# Fitting a minibinder to YqfC

How does a small protein grip a surface where oily side chains, charged groups and exposed backbone lie side by side? Covering the oily parts is favorable, but a polar group taken out of water usually needs a new partner. That was the problem posed by our target, the sporulation protein YqfC from Bacillota.

The target sequence, possibly one domain of the protein, was: MRKTKREKLAELFEMPKEVVLDTPKVTIYNNNQLCIENHGGIIEYTDEHISLKTIEKTISINGKNLELRVITDIDVQIEGEISKIEWGN

The starting binder, 70 residues long, was: SETLIPDILKEDIELVVEIANERYENPTFIVVAEYGGETVIPKAKTAEEILEALKDVPDTVPVKIFILVN

A model of the two together, with the target as the first chain:
Amino acid sequence: MRKTKREKLAELFEMPKEVVLDTPKVTIYNNNQLCIENHGGIIEYTDEHISLKTIEKTISINGKNLELRVITDIDVQIEGEISKIEWGN
Amino acid sequence: SETLIPDILKEDIELVVEIANERYENPTFIVVAEYGGETVIPKAKTAEEILEALKDVPDTVPVKIFILVN
Repeated sequence: MRKTKREKLAELFEMPKEVVLDTPKVTIYNNNQLCIENHGGIIEYTDEHISLKTIEKTISINGKNLELRVITDIDVQIEGEISKIEWGN
Repeated sequence: SETLIPDILKEDIELVVEIANERYENPTFIVVAEYGGETVIPKAKTAEEILEALKDVPDTVPVKIFILVN
């Protein structure tokens, strides 16, 4: 049974994601850089708002010109003018 | 939430975007490639935007795509 390239690529969409079990760690550098370790996934990403899941609560970042500098399965680095960081509901 | 598509090539991007649009409503793509000592992380809605952002990245460089859905 030979798979087409499309079928091979489609299988990547079905791979299970790793479950992040560690407590999130947020590190803030000045008012323009923020690192989050052990995130559980990105919920929203705009120029003014970035929110992420964790094993505990959603972390929400508000600001201006927000962008991701680094993103892996469990770590993110955010740069921009950061005005508010909030542990969500 | 997000879906991670690991280690594909630039030639695969159009098909990955096509599959994503079939599976998700209005996905946003975050594309990660490392080239020349820099990490290229464009945010895009279409394959054309992704490929333009990666125009200086060789076809042999692996790419990761994070797919965000509302």

Every structure and binding effect here was inferred by computation rather than observed. In each round, a script made one or two substitutions in the best design so far.

## Round 1: Glu2Pro and Leu15Ala

The binder containing Glu2Pro and Leu15Ala was predicted to bind more loosely, and was set aside. Glu2, in its first strand, had hydrogen-bonded to target Lys17 and Ile42, while Leu15, in its first helix, had rested against target Lys5, Arg6 and Leu9. Proline lacks a backbone NH and alanine covers little surface, so either could have hurt. The variant could not be placed reliably on the target.

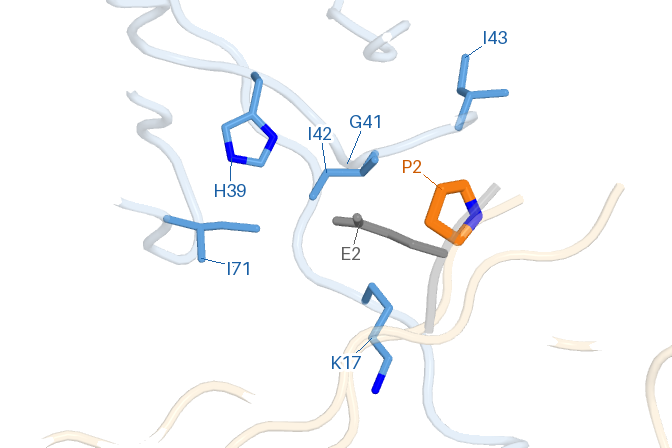
Glu2Pro near target Lys17, Gly41 and Ile42, with the old side chain in gray, the new one in orange and target residues in blue. Dashes in these pictures mark polar contacts in a single prediction; a bond that most other predictions lack is treated as absent in the text.

## Round 2: Pro6Met and Val16Ile

Against the starting design, Pro6Met and Val16Ile greatly raised predicted affinity, and both were kept. In the binder's first strand, Pro6 had only grazed target Leu12, whereas methionine lay against both Leu12 and Phe13. In the helix, Ile16 met target Leu9 and Phe13, as valine had. Fuller coverage of this oily patch probably helped, though neither substitution could be credited alone. Binder Ser1 and Thr3 also gained hydrogen bonds to target Lys53 and Ile42, respectively, while Glu2 lost its bond to the latter.

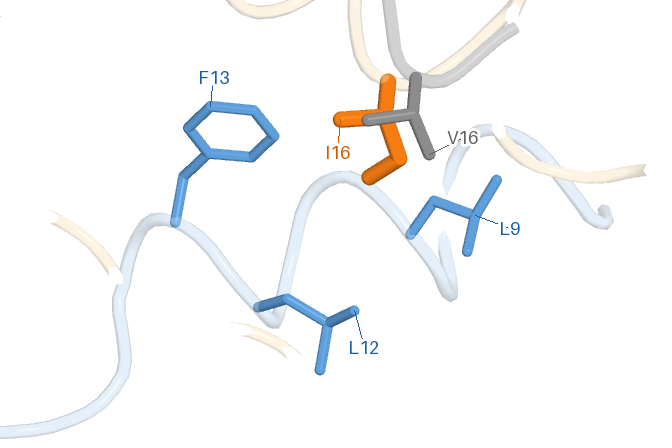
Val16Ile beside target Leu9, Leu12 and Phe13.

## Round 3: Asp12Ile

With Asp12Ile included, the binder was expected to fall far short of the best design so far, so aspartate stayed. From the helix, Asp12 had formed a salt bridge with target Lys5 and touched target Leu9. The variant gave no trustworthy complex, but isoleucine cannot pair with a charge, which may explain the loss.

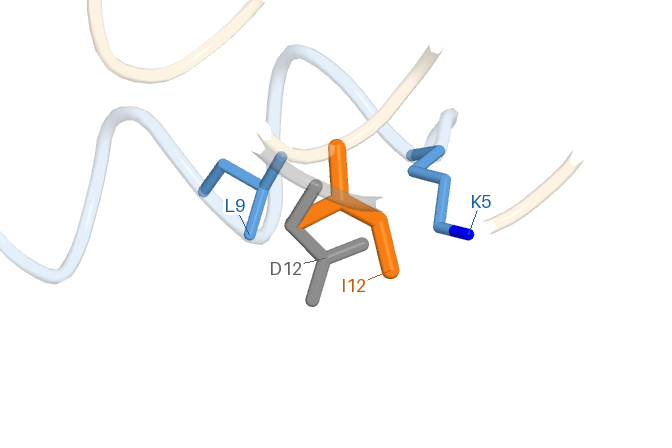
Asp12Ile laid onto the earlier design's pose, with target Lys5 and Leu9.

## Round 4: Leu15Phe

Predicted affinity for the Leu15Phe variant stayed about the same, and leucine was retained. At this stage, Leu15 in the binder's helix touched target Lys5 and Leu9, and the ring reached target Arg6 as well. Those long, charged side chains are flexible, and apparently accommodated the extra bulk without rewarding it.

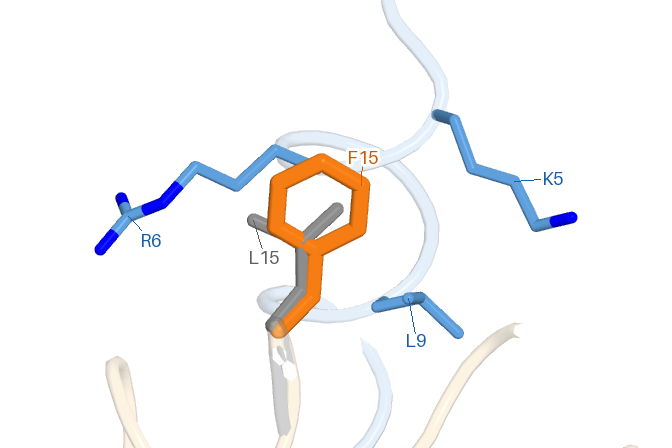
Leu15Phe alongside target Lys5, Arg6 and Leu9.

## Round 5: Ser1Met and Lys43Met

The sequence containing Ser1Met and Lys43Met bound far more loosely in the prediction, and was dropped. At the binder's tip, Ser1's backbone hydrogen bond to target Lys53 gave way to a methionine contact with target Ile43. In a binder loop, Met43 still leaned on target Tyr45 but lacked lysine's salt bridge to target Asp47. Either polar loss could have mattered, and a new bridge from binder Lys64 to target Asp73 evidently did not compensate.

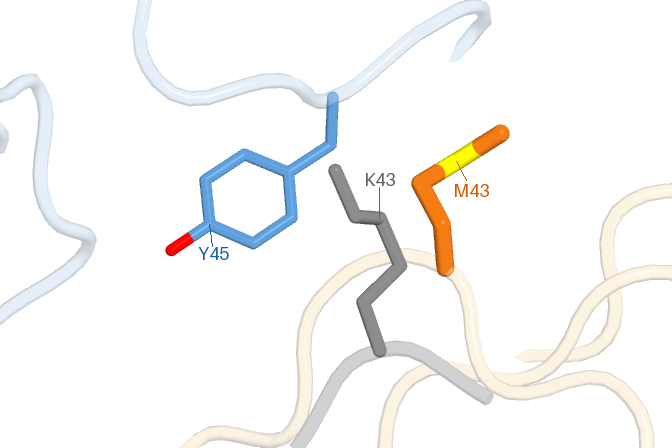
Lys43Met near target Tyr45, with the old binder laid onto the new pose.

## Round 6: Leu4Phe

Relative to the best design so far, Leu4Phe raised computed affinity, and it was carried forward. From the first strand, leucine had reached only target Phe13, while phenylalanine spanned target Phe13, Met15 and Pro16. Binder Thr3 gained a backbone-to-backbone hydrogen bond with target Lys17, and binder Ile5 settled against the same residue. The broad ring seemed to seat the strand better, although binder Arg23 and Tyr24 lost touch with target Phe13.

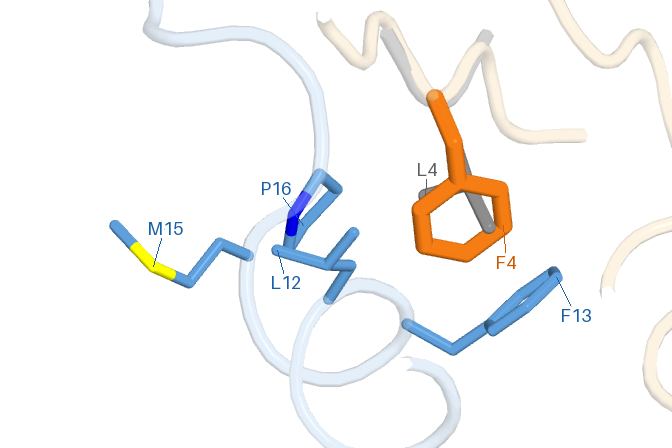
Leu4Phe among target Leu12, Phe13, Met15 and Pro16.

## Round 7: Thr3Tyr

Carrying Thr3Tyr, the binder was predicted to trail the best design so far by a wide margin, so threonine remained. Thr3 had tied the first strand to the target backbone at Lys17 and Ile42. Tyrosine bonded instead to target Gly40 and Gly41, and binder Phe4 came away from target Met15 and Pro16. The larger side chain probably made its new bonds at the expense of the strand's fit.

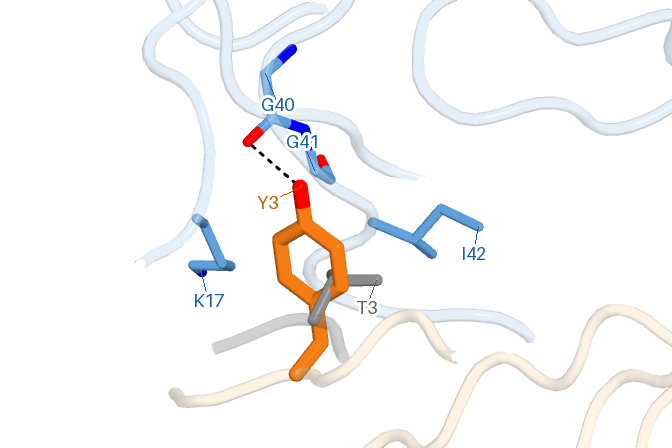
Thr3Tyr with target Lys17, Gly40, Gly41 and Ile42.

## Round 8: Ala44Gly

Predicted affinity for the Ala44Gly variant went up, and it became the best design so far. Neither residue at this loop position made lasting contact with the target, so direct contacts did not explain the gain. Elsewhere, binder Lys43 now reached target Thr46, and binder Leu15 met target Arg6. Glycine permits backbone angles that alanine disfavors, and may have let the loop relax.

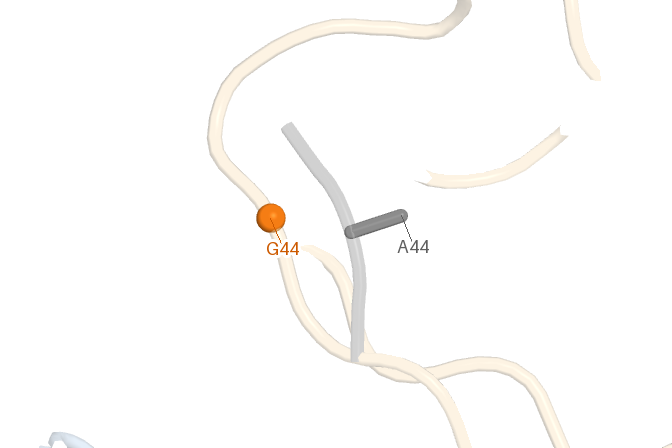
Ala44Gly, with no target residue near enough to be drawn.

## Round 9: Asp12Phe

The sequence containing Asp12Phe was modelled as binding much more loosely, and was discarded. No dependable placement emerged for it. Like isoleucine earlier, phenylalanine removed the helix carboxylate that had paired with target Lys5. Two differently shaped hydrophobic residues had now fared poorly, suggesting that charge mattered more here than covering target Leu9.

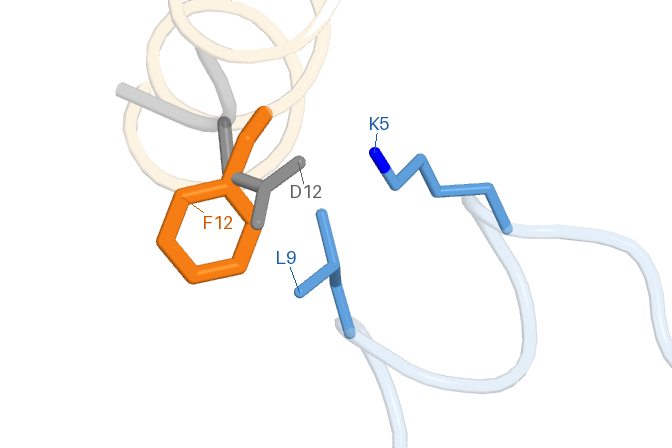
Asp12Phe superimposed on the earlier design's pose, beside target Lys5 and Leu9.

## Round 10: Lys43Met

With the best design so far as the baseline, Lys43Met alone lowered predicted affinity, and lysine stayed. This loop residue had lain against target Tyr45 and Thr46 while pairing with target Asp47. Methionine kept only the tyrosine contact. Because it resembles lysine's hydrocarbon stem without the charged tip, the comparison pointed to the salt bridge as a useful interaction.

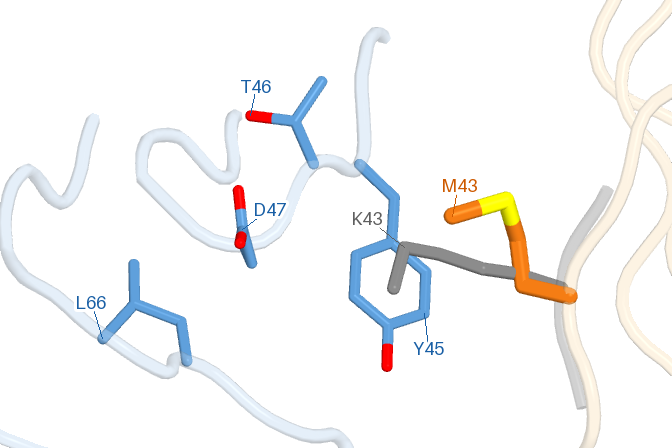
Lys43Met with target Tyr45, Thr46, Asp47 and Leu66.

## Round 11: Met6Leu and Ile16Val

With Met6Leu and Ile16Val together, the binder was expected to perform far worse, and neither was kept. Leu6 in the strand still touched target Leu12 and Phe13, and Val16 in the helix still touched target Leu9 and Phe13. The unchanged partners left the drop unexplained. Both new side chains were shorter and may have fitted less snugly, but their effects could not be separated.

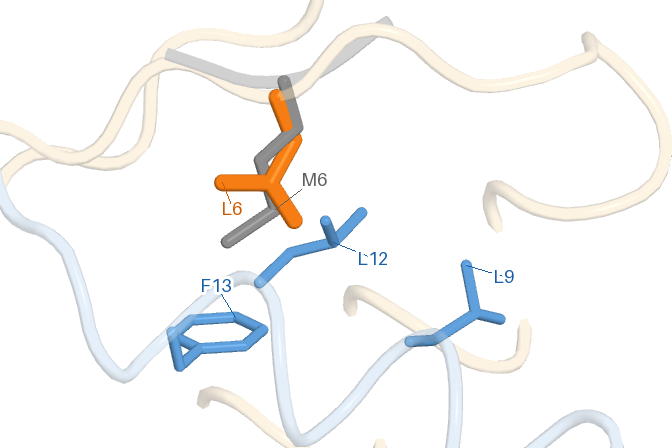
Met6Leu beside target Leu9, Leu12 and Phe13.

## Round 12: Ile41Val

Predicted affinity for the Ile41Val variant fell sharply, so isoleucine was retained. From a binder loop, Ile41 had covered Arg69 and Ile71 on a target strand. Valine, one carbon smaller, reached only the latter. Binder Val32 replaced Ile30 against target Ile71, and binder Phe4 lost target Met15. A small loss of reach had apparently disturbed packing well beyond the loop.

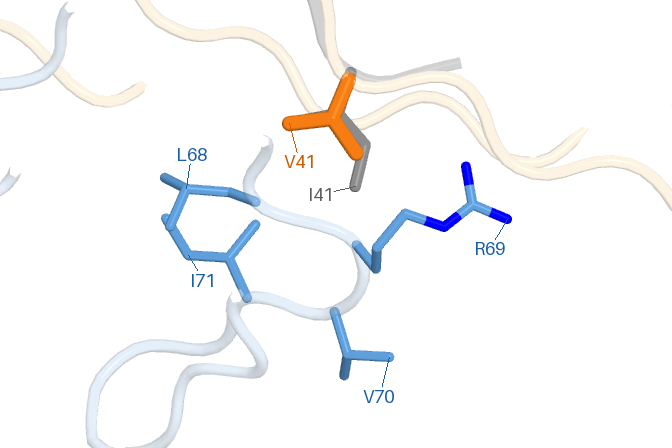
Ile41Val next to target Leu68, Arg69, Val70 and Ile71.

## Round 13: Phe4Ala

The sequence containing Phe4Ala was predicted to hold the target far more loosely, and was rejected. Where the ring had covered target Phe13, Met15 and Pro16, alanine found no stable partner. Its strand neighbors Thr3 and Ile5 also lost their interactions with target Lys17. Together with the earlier leucine, this suggested that a large hydrophobic surface here anchored the strand.

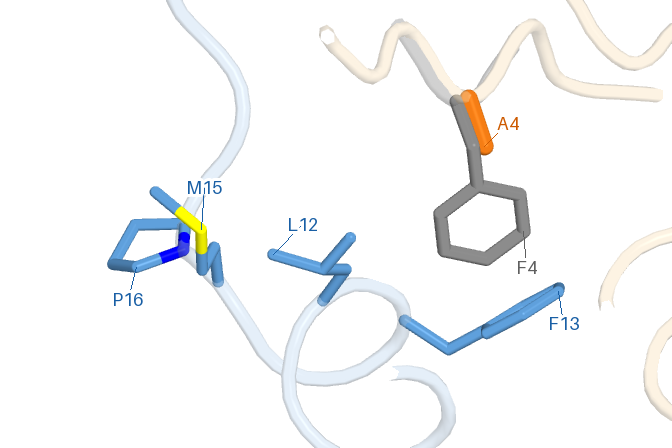
Phe4Ala among target Leu12, Phe13, Met15 and Pro16.

## Round 14: Phe66Ile

Compared with the best design so far, Phe66Ile lowered computed affinity, and phenylalanine stayed. In the binder's fourth strand, the ring had stretched across target Ile71 and Thr72. Isoleucine touched only target Ile71, which also lost its contacts with binder Ile30 and Ile41. The replacement was still oily, so size and shape were the likelier issue.

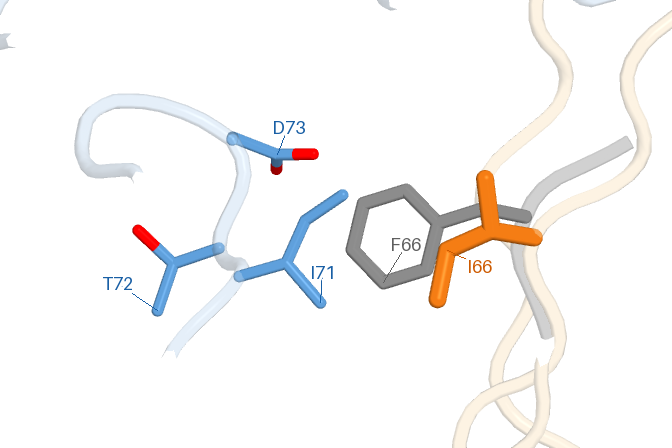
Phe66Ile beside target Ile71, Thr72 and Asp73.

## Round 15: Ile41Asn

With Ile41Asn included, the binder was expected to underperform the best design so far, and the substitution was dropped. Asparagine kept the loop against target Arg69 and hydrogen-bonded to the backbone of target Leu68 and Val70, but gave up target Ile71. Binder Phe4 also slipped off target Met15 and Pro16. The new bonds may have softened the loss relative to valine, yet neither replacement reproduced isoleucine's packing.

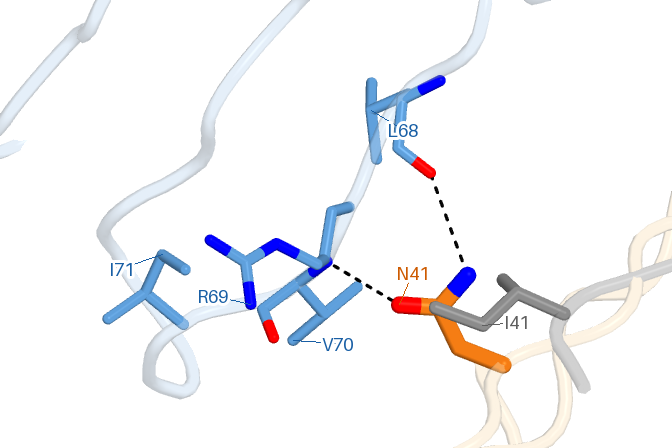
Ile41Asn with target Leu68, Arg69, Val70 and Ile71.

## Round 16: Glu2Lys and Met6Leu

Predicted affinity for the variant with Glu2Lys and Met6Leu went down steeply, and both first-strand substitutions were abandoned. Glu2 had merely brushed target Pro16, and lysine merely brushed target Lys53. Leu6 kept methionine's partners, target Leu12 and Phe13, so the contacts offered little explanation. Met6Leu had now appeared in two large losses, but never alone, and reversing a charge near a target lysine could also have hurt.

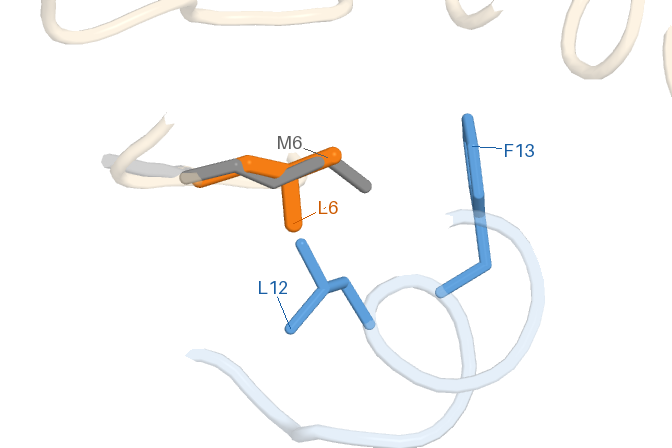
Met6Leu near target Leu12 and Phe13.

## Round 17: Ile5Val

The sequence containing Ile5Val was computed to bind more loosely, and isoleucine stayed. Ile5 had rested against target Lys17 and Asp73, whereas valine scarcely reached the aspartate. Along the same binder strand, Thr3 lost its backbone pairing with target Lys17, and Phe4 lost target Met15 and Pro16. These three binder neighbors seemed to depend on one another for their fit.

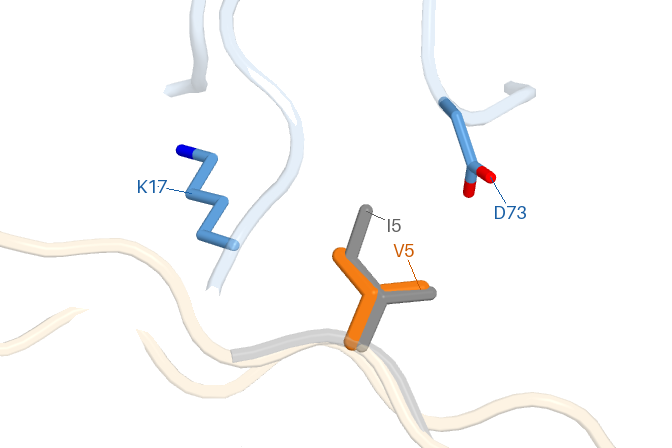
Ile5Val with target Lys17 and Asp73.

## What this target wants from a binder

The best design overall emerged in round 8. It carried Leu4Phe, Pro6Met, Val16Ile and Ala44Gly, had a confidently modelled interface, and was predicted to bind far better than the start.

Its sequence was: SETFIMDILKEDIELIVEIANERYENPTFIVVAEYGGETVIPKGKTAEEILEALKDVPDTVPVKIFILVN

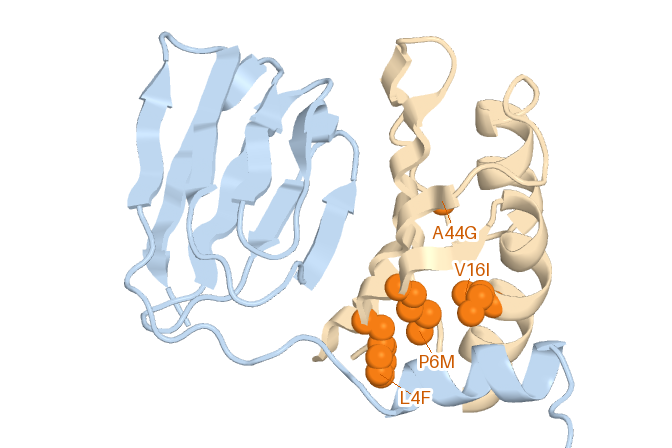
The whole final complex, with the target in pale blue, the binder in pale orange and side chains that differ from the start as orange spheres.

The predictions favored generous hydrophobic cover around target Leu9, Leu12 and Phe13. On the binder, that meant an aromatic ring at position 4 and the pair Met6 and Ile16, with Leu15 and Ile19 alongside. They also favored a compact Thr3 bonded to the target backbone, and isoleucine's full reach at position 5. Around target Arg69, Ile71 and Thr72, they preferred binder Ile41 and the broad ring of Phe66.

Charge pairing completed the picture, with binder Asp12 facing target Lys5 and binder Lys43 facing target Asp47, and glycine was preferred at binder position 44. The substitutions to avoid, on these predictions, were those that made either charged position oily, shortened the packing side chains, put a polar residue at position 41, or crowded position 3 with a large ring.